Side-chain swaps in a minibinder against a winged helix-turn-helix regulator

The target is a winged helix-turn-helix transcriptional regulator from Chloroflexota.

Target sequence: MRIDIMGFMMIDAQTLQFAKAIADDTRQQIMTHLCCVWLSVSEIVEKLDGRVNQPTVSHHLKKLEEVDLVQVRQEGRSRLYTLNQERVTVCCGRLLVQFAPDYVSNVVPLSQIAPVK

Starting binder sequence: MSDDEVIDTVLAIASFLLWLAKLLFRINKNILDDKVKSELKRLEKKMRDLVKEFKEDLKKDDDKMRIIEKFIKEFIRQFIRYLEIIIEARKRAS

All structures and binding outcomes described here are computational estimates, and none has been measured.

The first candidate carries Val6Lys in the binder's first helix and Arg90Tyr in its third, and it ranks better than the starting design. Lys6 keeps valine's contact with target Phe8 but loses Met9. Tyr90, like arginine, hydrogen-bonds to the target's Gln112 backbone and lies against Ile113. A ring may suit that greasy neighbour, though the contacts do not explain the gain. This design becomes the parent sequence.

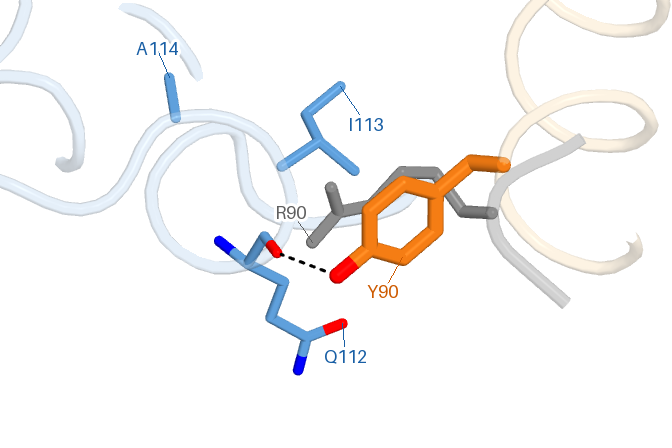
Arg90Tyr beside target Gln112, Ile113 and Ala114, with the old side chain gray, the new one orange and target residues blue. Only one of the repeated predictions is pictured each time, with dashes for its possible hydrogen bonds; the description keeps to bonds found in a majority of the models.

Combining Phe16Leu and Arg26Lys in the first helix with Leu83Phe in the third leaves predicted affinity essentially unchanged. Phe16 sits among target Phe18, Ile22, Val88, Cys91, Cys92 and Leu95, of which leucine retains only Ile22. Meanwhile the pose shifts, Lys26 hydrogen-bonds to the target's Thr32 backbone, and Phe83 spreads over a patch including target Leu96 and Tyr103. Gains and losses may cancel, and the parent sequence stands.

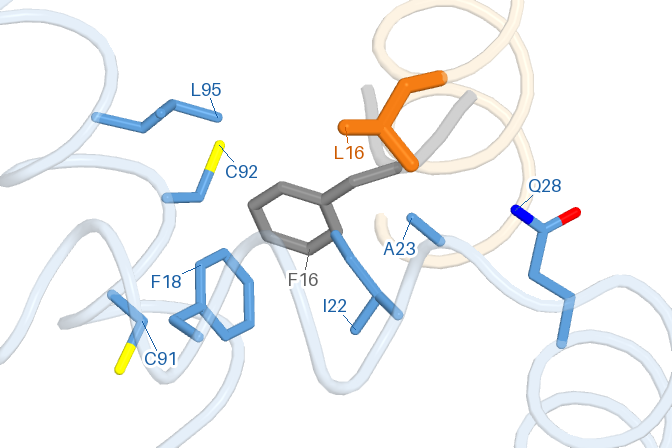
Phe16Leu among target Phe18, Ile22, Cys92 and Leu95.

Val10Ala with Leu23Phe, both in the first helix, is predicted to diminish binding. Ala10 still meets target Phe8, but with less hydrophobic surface to offer. Phe23 keeps target Cys35 and trades Thr32 for Leu83, while binder Leu20 loses target Val88. Either swap could be responsible, and neither is kept.

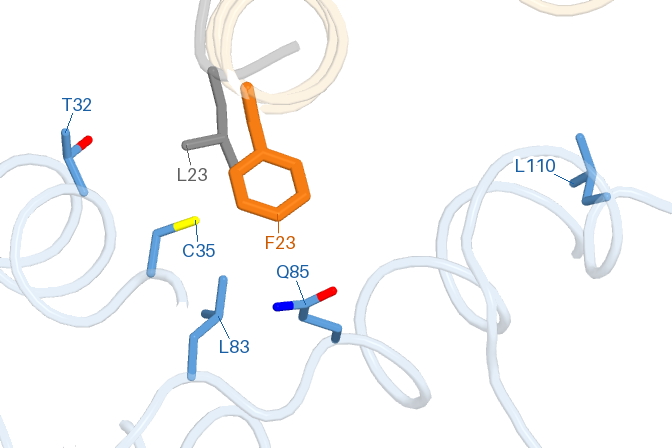
Leu23Phe near target Thr32, Cys35 and Leu83.

Predicted affinity increases with Val10Met and Leu17Phe, also in the first helix. The longer methionine reaches target Phe99 as well as Phe8. Where Leu17 only grazes the target, phenylalanine rests on its Leu95 and Leu96. Both plausibly fill spare room on a hydrophobic surface, and the pair enters the parent sequence.

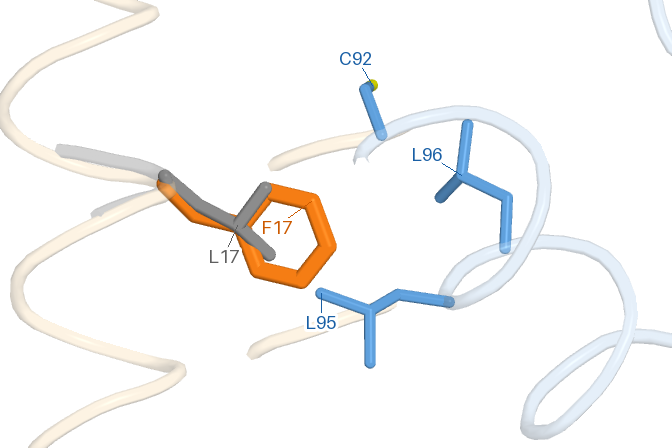
Leu17Phe beside target Cys92, Leu95 and Leu96.

A candidate joining Leu23Phe to the third-helix swaps Ile80Arg and Glu84Arg ranks far worse and is discarded. Ile80 lies against target Met1, Leu96 and Tyr103; arginine gives up Leu96 for Ala100, and Arg84 also settles on Tyr103. Positive charge is probably unwelcome on this largely nonpolar patch, although Phe23, again touching target Cys35 and Leu83, may share the cost.

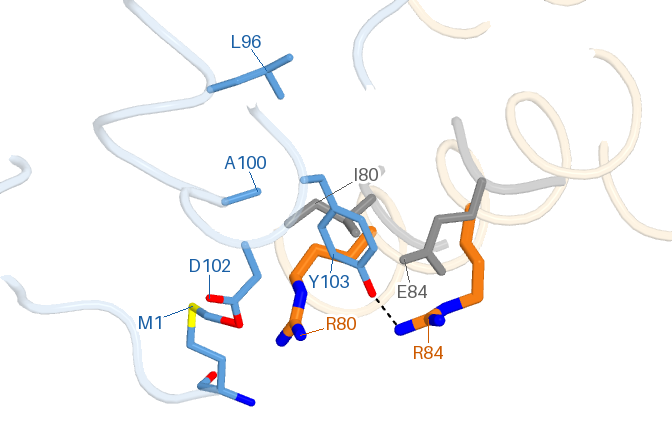
Ile80Arg and Glu84Arg near target Met1, Leu96, Ala100 and Tyr103.

Met1Trp, at the binder's amino terminus, and Trp19Ile, in the first helix, are together predicted to diminish binding sharply. Trp19 contacts target Ile22, Gln28, Met31, Leu83 and Val88 and hydrogen-bonds to Thr32 and the Gln28 backbone. Isoleucine, smaller and without a polar group, keeps only the packing against Gln28 and Met31. That loss likely outweighs the new contacts of Trp1 with target Phe8 and Leu16, and the parent sequence is retained.

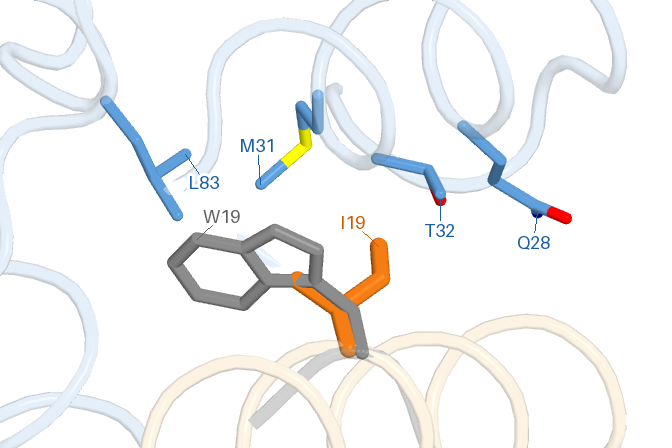
Trp19Ile by target Gln28, Met31, Thr32 and Leu83, with the old binder overlaid on the new pose.

Pairing Ala12Asp, in the first helix, with Leu23Phe causes a large decrease in predicted affinity. Ala12 faces target Ala19, and aspartate extends to Lys20 and Ala23, putting a charge into what seems a tight space. Phe23 again adds target Leu83, while binder Trp19 loses target Ile22, Leu83 and Val88. Both swaps are dropped.

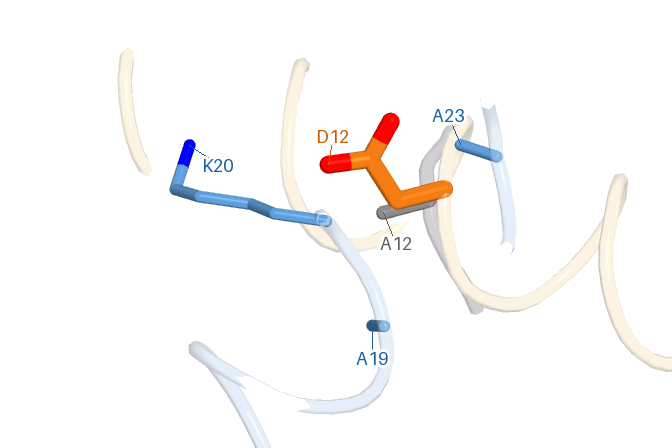
Ala12Asp facing target Ala19, Lys20 and Ala23.

Ala12Leu with the third-helix swap Arg77Ser also ranks far worse and is set aside. Leu12 adds target Lys20 to the Ala19 contact, whereas position 77 only brushes target Met1 before and after. Since leucine is uncharged, the result suggests that bulk itself is a problem at position 12.

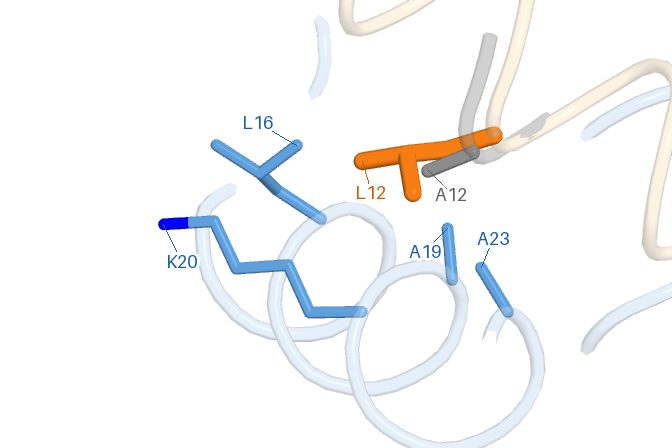
Ala12Leu near target Leu16, Ala19, Lys20 and Ala23.

With Lys6Gln, Thr9Val and Ile13Val, all in the first helix, predicted affinity decreases. Val9 preserves the contact with target Leu16, but Gln6 draws back from target Phe8, and the shorter Val13 scarcely reaches target Leu95 and Phe99. Thinner hydrophobic packing is a likely cause, and the parent sequence is unchanged.

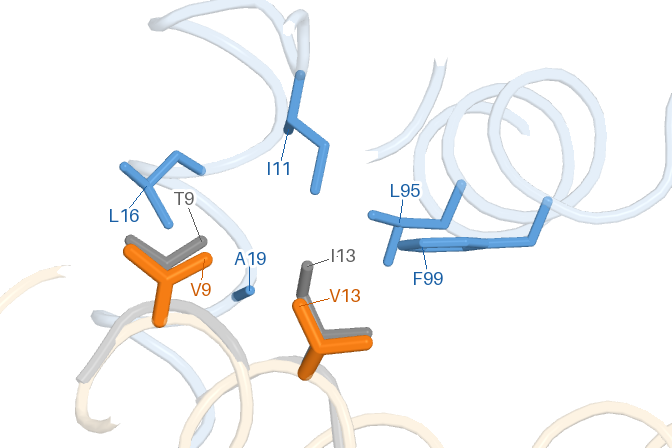
Ile13Val and Thr9Val near target Leu16, Leu95 and Phe99.

The candidate bearing Arg26Asp in the first helix and Glu69Gln in the third is predicted to diminish binding greatly. Arg26 rests on target Thr32 and Glu69 on target Ile5, but neither replacement holds a stable contact. Binder Met10 also loses target Phe99. Aspartate may be too short to stand in for arginine, though the swaps cannot be separated here and neither is adopted.

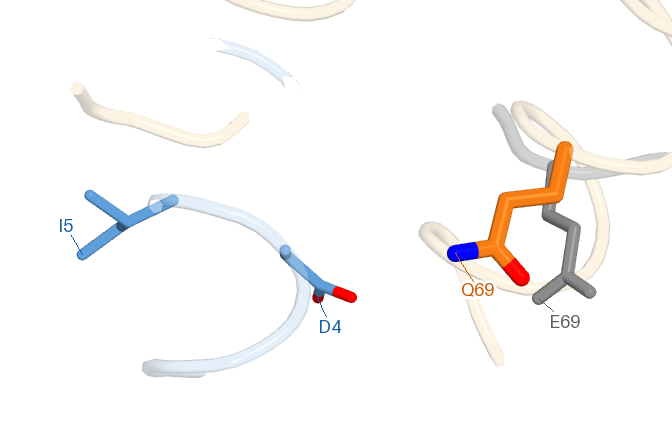
Glu69Gln beside target Asp4 and Ile5.

Ile80Leu and Glu84Phe, in the third helix, yield a candidate that ranks worse and is not kept. Leu80 holds target Leu96 and Tyr103 but lets go of Met1. Glu84 is barely in reach of target Tyr103, and phenylalanine finds no lasting partner, so its hydrophobic surface seems to go unused.

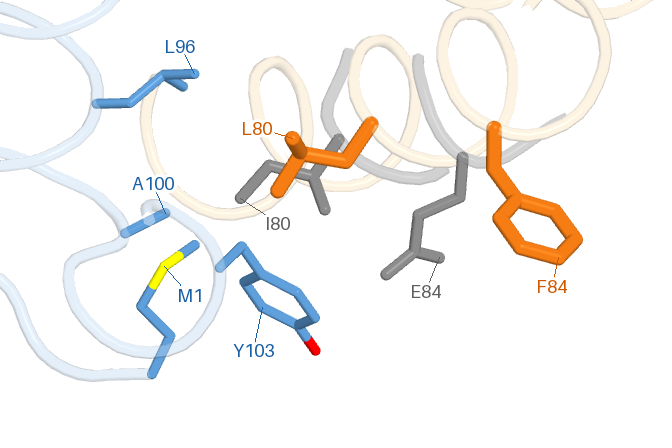
Ile80Leu and Glu84Phe near target Met1, Leu96 and Tyr103.

Predicted affinity decreases when Ala12Val is combined with Ile27Leu in the first helix. Val12 presses on target Lys20 and Ala23 as well as Ala19, again consistent with crowding. Leu27 leaves isoleucine's partners, target Ile113 and Ala114, for Cys35, and binder Phe16 loses target Phe18. The parent sequence stays.

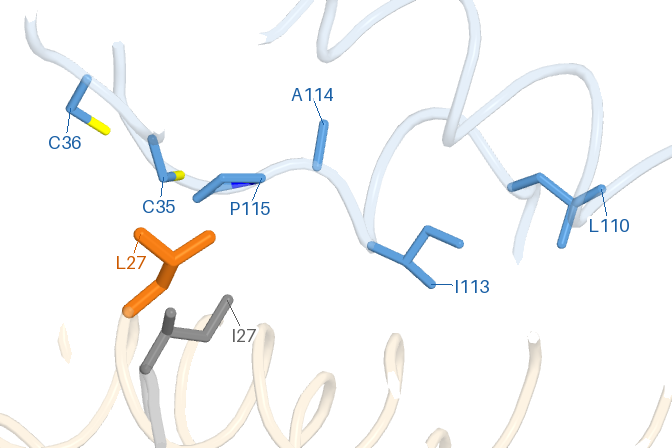
Ile27Leu near target Cys35, Ile113 and Ala114.

Leu23Asn together with Leu83Phe ranks far worse and is abandoned. Asn23 exchanges packing on target Cys35 for a hydrogen bond to Thr32, and binder Trp19 loses target Ile22 and Val88. Phe83, replacing a marginal leucine, meets target Tyr103 and Ile113. Because Phe83 appeared earlier without a net penalty, suspicion falls more on the polar residue at position 23.

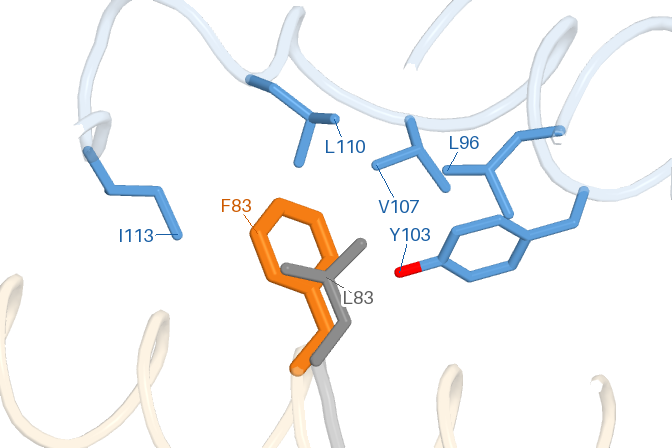
Binder Leu83Phe near target Leu96, Tyr103 and Ile113.

Ile27Leu, now accompanied by Arg77Pro and Ile87Asn in the third helix, is predicted to boost binding. This time Leu27 gains target Cys35 while keeping Ile113 and Ala114. The compact, nonpolar Pro77 sits against target Met1 and Ile3, where arginine made little contact. Asn87 stays on target Val108 and turns isoleucine's packing against Asn106 into a hydrogen bond with its backbone. Any of these may contribute, and all three pass into the parent sequence.

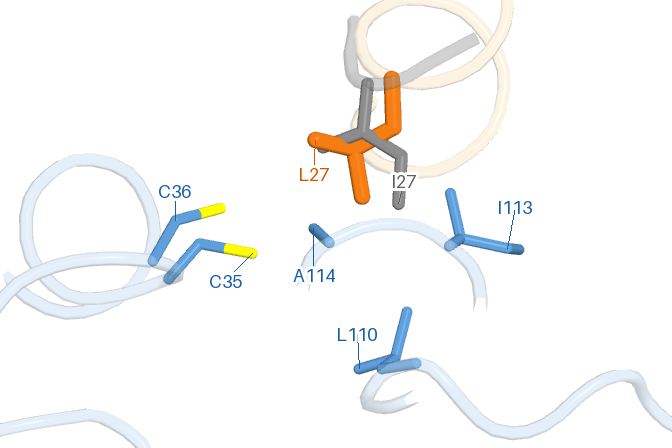
Ile27Leu among target Cys35, Leu110, Ile113 and Ala114.

A candidate with Phe16Trp and Glu69Val ranks worse. Val69 touches target Ile5 just as glutamate does. Trp16 gains target Ala19 and Cys91 but gives up Phe18 and Val88, suggesting that the larger ring fits this hydrophobic pocket less well. Neither swap is carried forward.

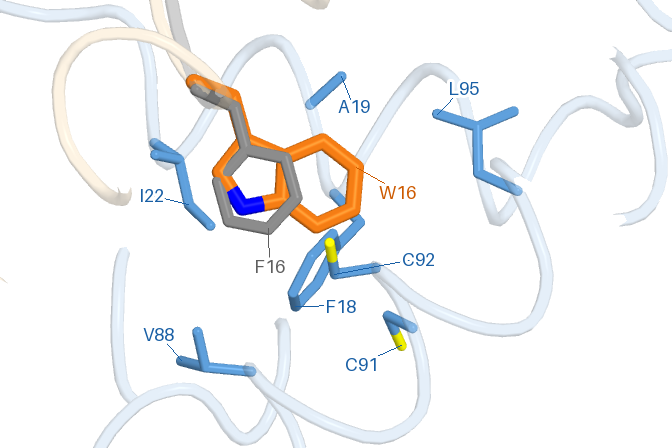
Phe16Trp among target Phe18, Ala19, Ile22, Val88, Cys91, Cys92 and Leu95.

Leu24Ser in the first helix and Ile76Ser in the third bring a steep decrease in predicted affinity and are rejected. Leu24 is only at the fringe of the interface, but Ile76 packs against target Ile3 and Phe99, which the small, polar serine hardly reaches. Binder Phe17 and Trp19 also lose contacts. Uncovering that hydrophobic patch is the likelier cause.

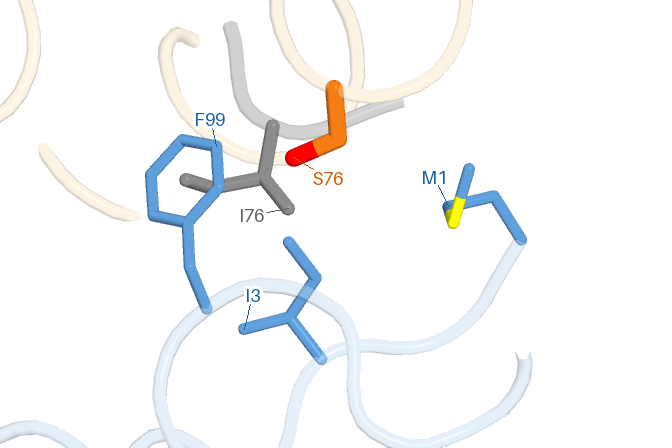
Ile76Ser near target Met1, Ile3 and Phe99.

Arg26Glu with Glu69Gln ranks about level with the parent sequence, which is retained. Arg26 by now only skims target Thr32, so glutamate's lack of a stable contact may cost little, and Gln69 stays on target Ile5. The earlier penalty with Arg26Asp therefore probably reflects aspartate or the different parent sequence, rather than negative charge or Gln69 as such.

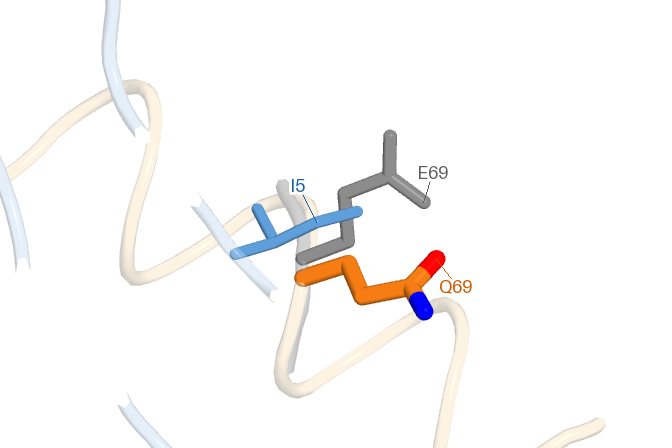
Glu69Gln beside target Ile5.

Predicted affinity holds roughly steady with Met10Ile and Asn87Glu. Ile10 keeps target Phe8 but not Phe99. Glu87 remains on target Val108 and hydrogen-bonds to Ser105 instead of the Asn106 backbone, so this loop appears to accept different polar partners. The parent sequence is left as it is.

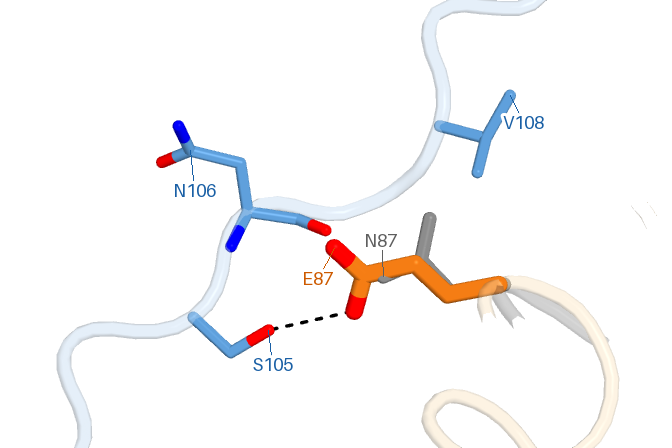
Asn87Glu near target Ser105, Asn106 and Val108.

Three third-helix swaps, Pro77Val, Phe79Lys and Tyr90Arg, are together predicted to diminish binding. Val77 loses target Met1 and Ile3. The charged Lys79 gives up phenylalanine's packing on target Cys92 and only grazes Leu96. Arg90 keeps the hydrogen bond to the target's Gln112 backbone but sheds tyrosine's packing on Val108, Gln112 and Ile113. Each removes nonpolar contact and could contribute, and none is kept.

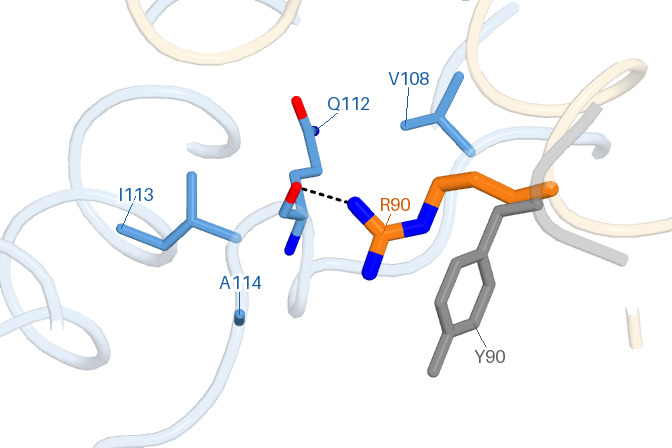
Tyr90Arg near target Val108, Gln112, Ile113 and Ala114.

The best design overall carries Val6Lys, Val10Met, Leu17Phe, Ile27Leu, Arg77Pro, Ile87Asn and Arg90Tyr. It ranks far better than the starting design, and its interface is predicted with confidence.

Final binder sequence: MSDDEKIDTMLAIASFFLWLAKLLFRLNKNILDDKVKSELKRLEKKMRDLVKEFKEDLKKDDDKMRIIEKFIKEFIPQFIRYLEIINEAYKRAS

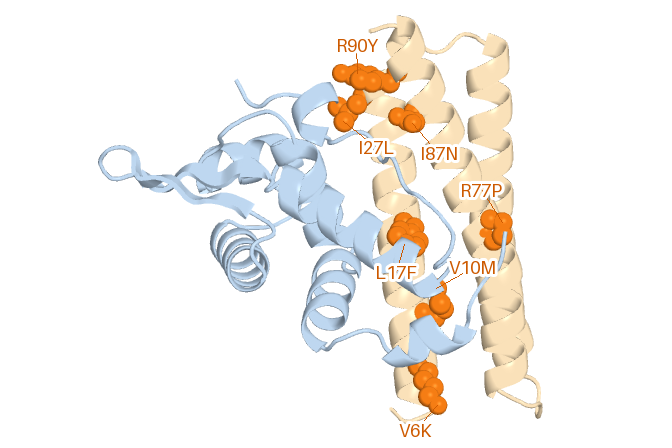
The final complex, with the target pale blue, the binder pale orange and side chains that differ from the start as orange spheres.

Although no swap is examined alone, the predictions favor a binder whose first and third helices cover the target's hydrophobic surface closely. In the first helix, they favor Trp19, which combines packing with hydrogen bonds to target Gln28 and Thr32, and Phe16 in the pocket around target Ile22 and Val88. Sizeable nonpolar residues at binder positions 10, 13 and 17 suit target Phe8, Leu95, Leu96 and Phe99. Leucines at 23 and 27 suit target Cys35, and position 12 fares best as alanine.

In the third helix, the predictions favor Ile76, Pro77, Phe79 and Ile80 over the surface formed by target Met1, Ile3, Cys92, Leu96, Phe99 and Tyr103. A hydrogen-bonding side chain at binder position 87 and tyrosine at 90 complement the target's carboxy-terminal segment. The changes to avoid, on these predictions, are added bulk at binder positions 12 and 23, a smaller side chain in place of Trp19, and polar or charged residues at 23, 76, 79 and 80.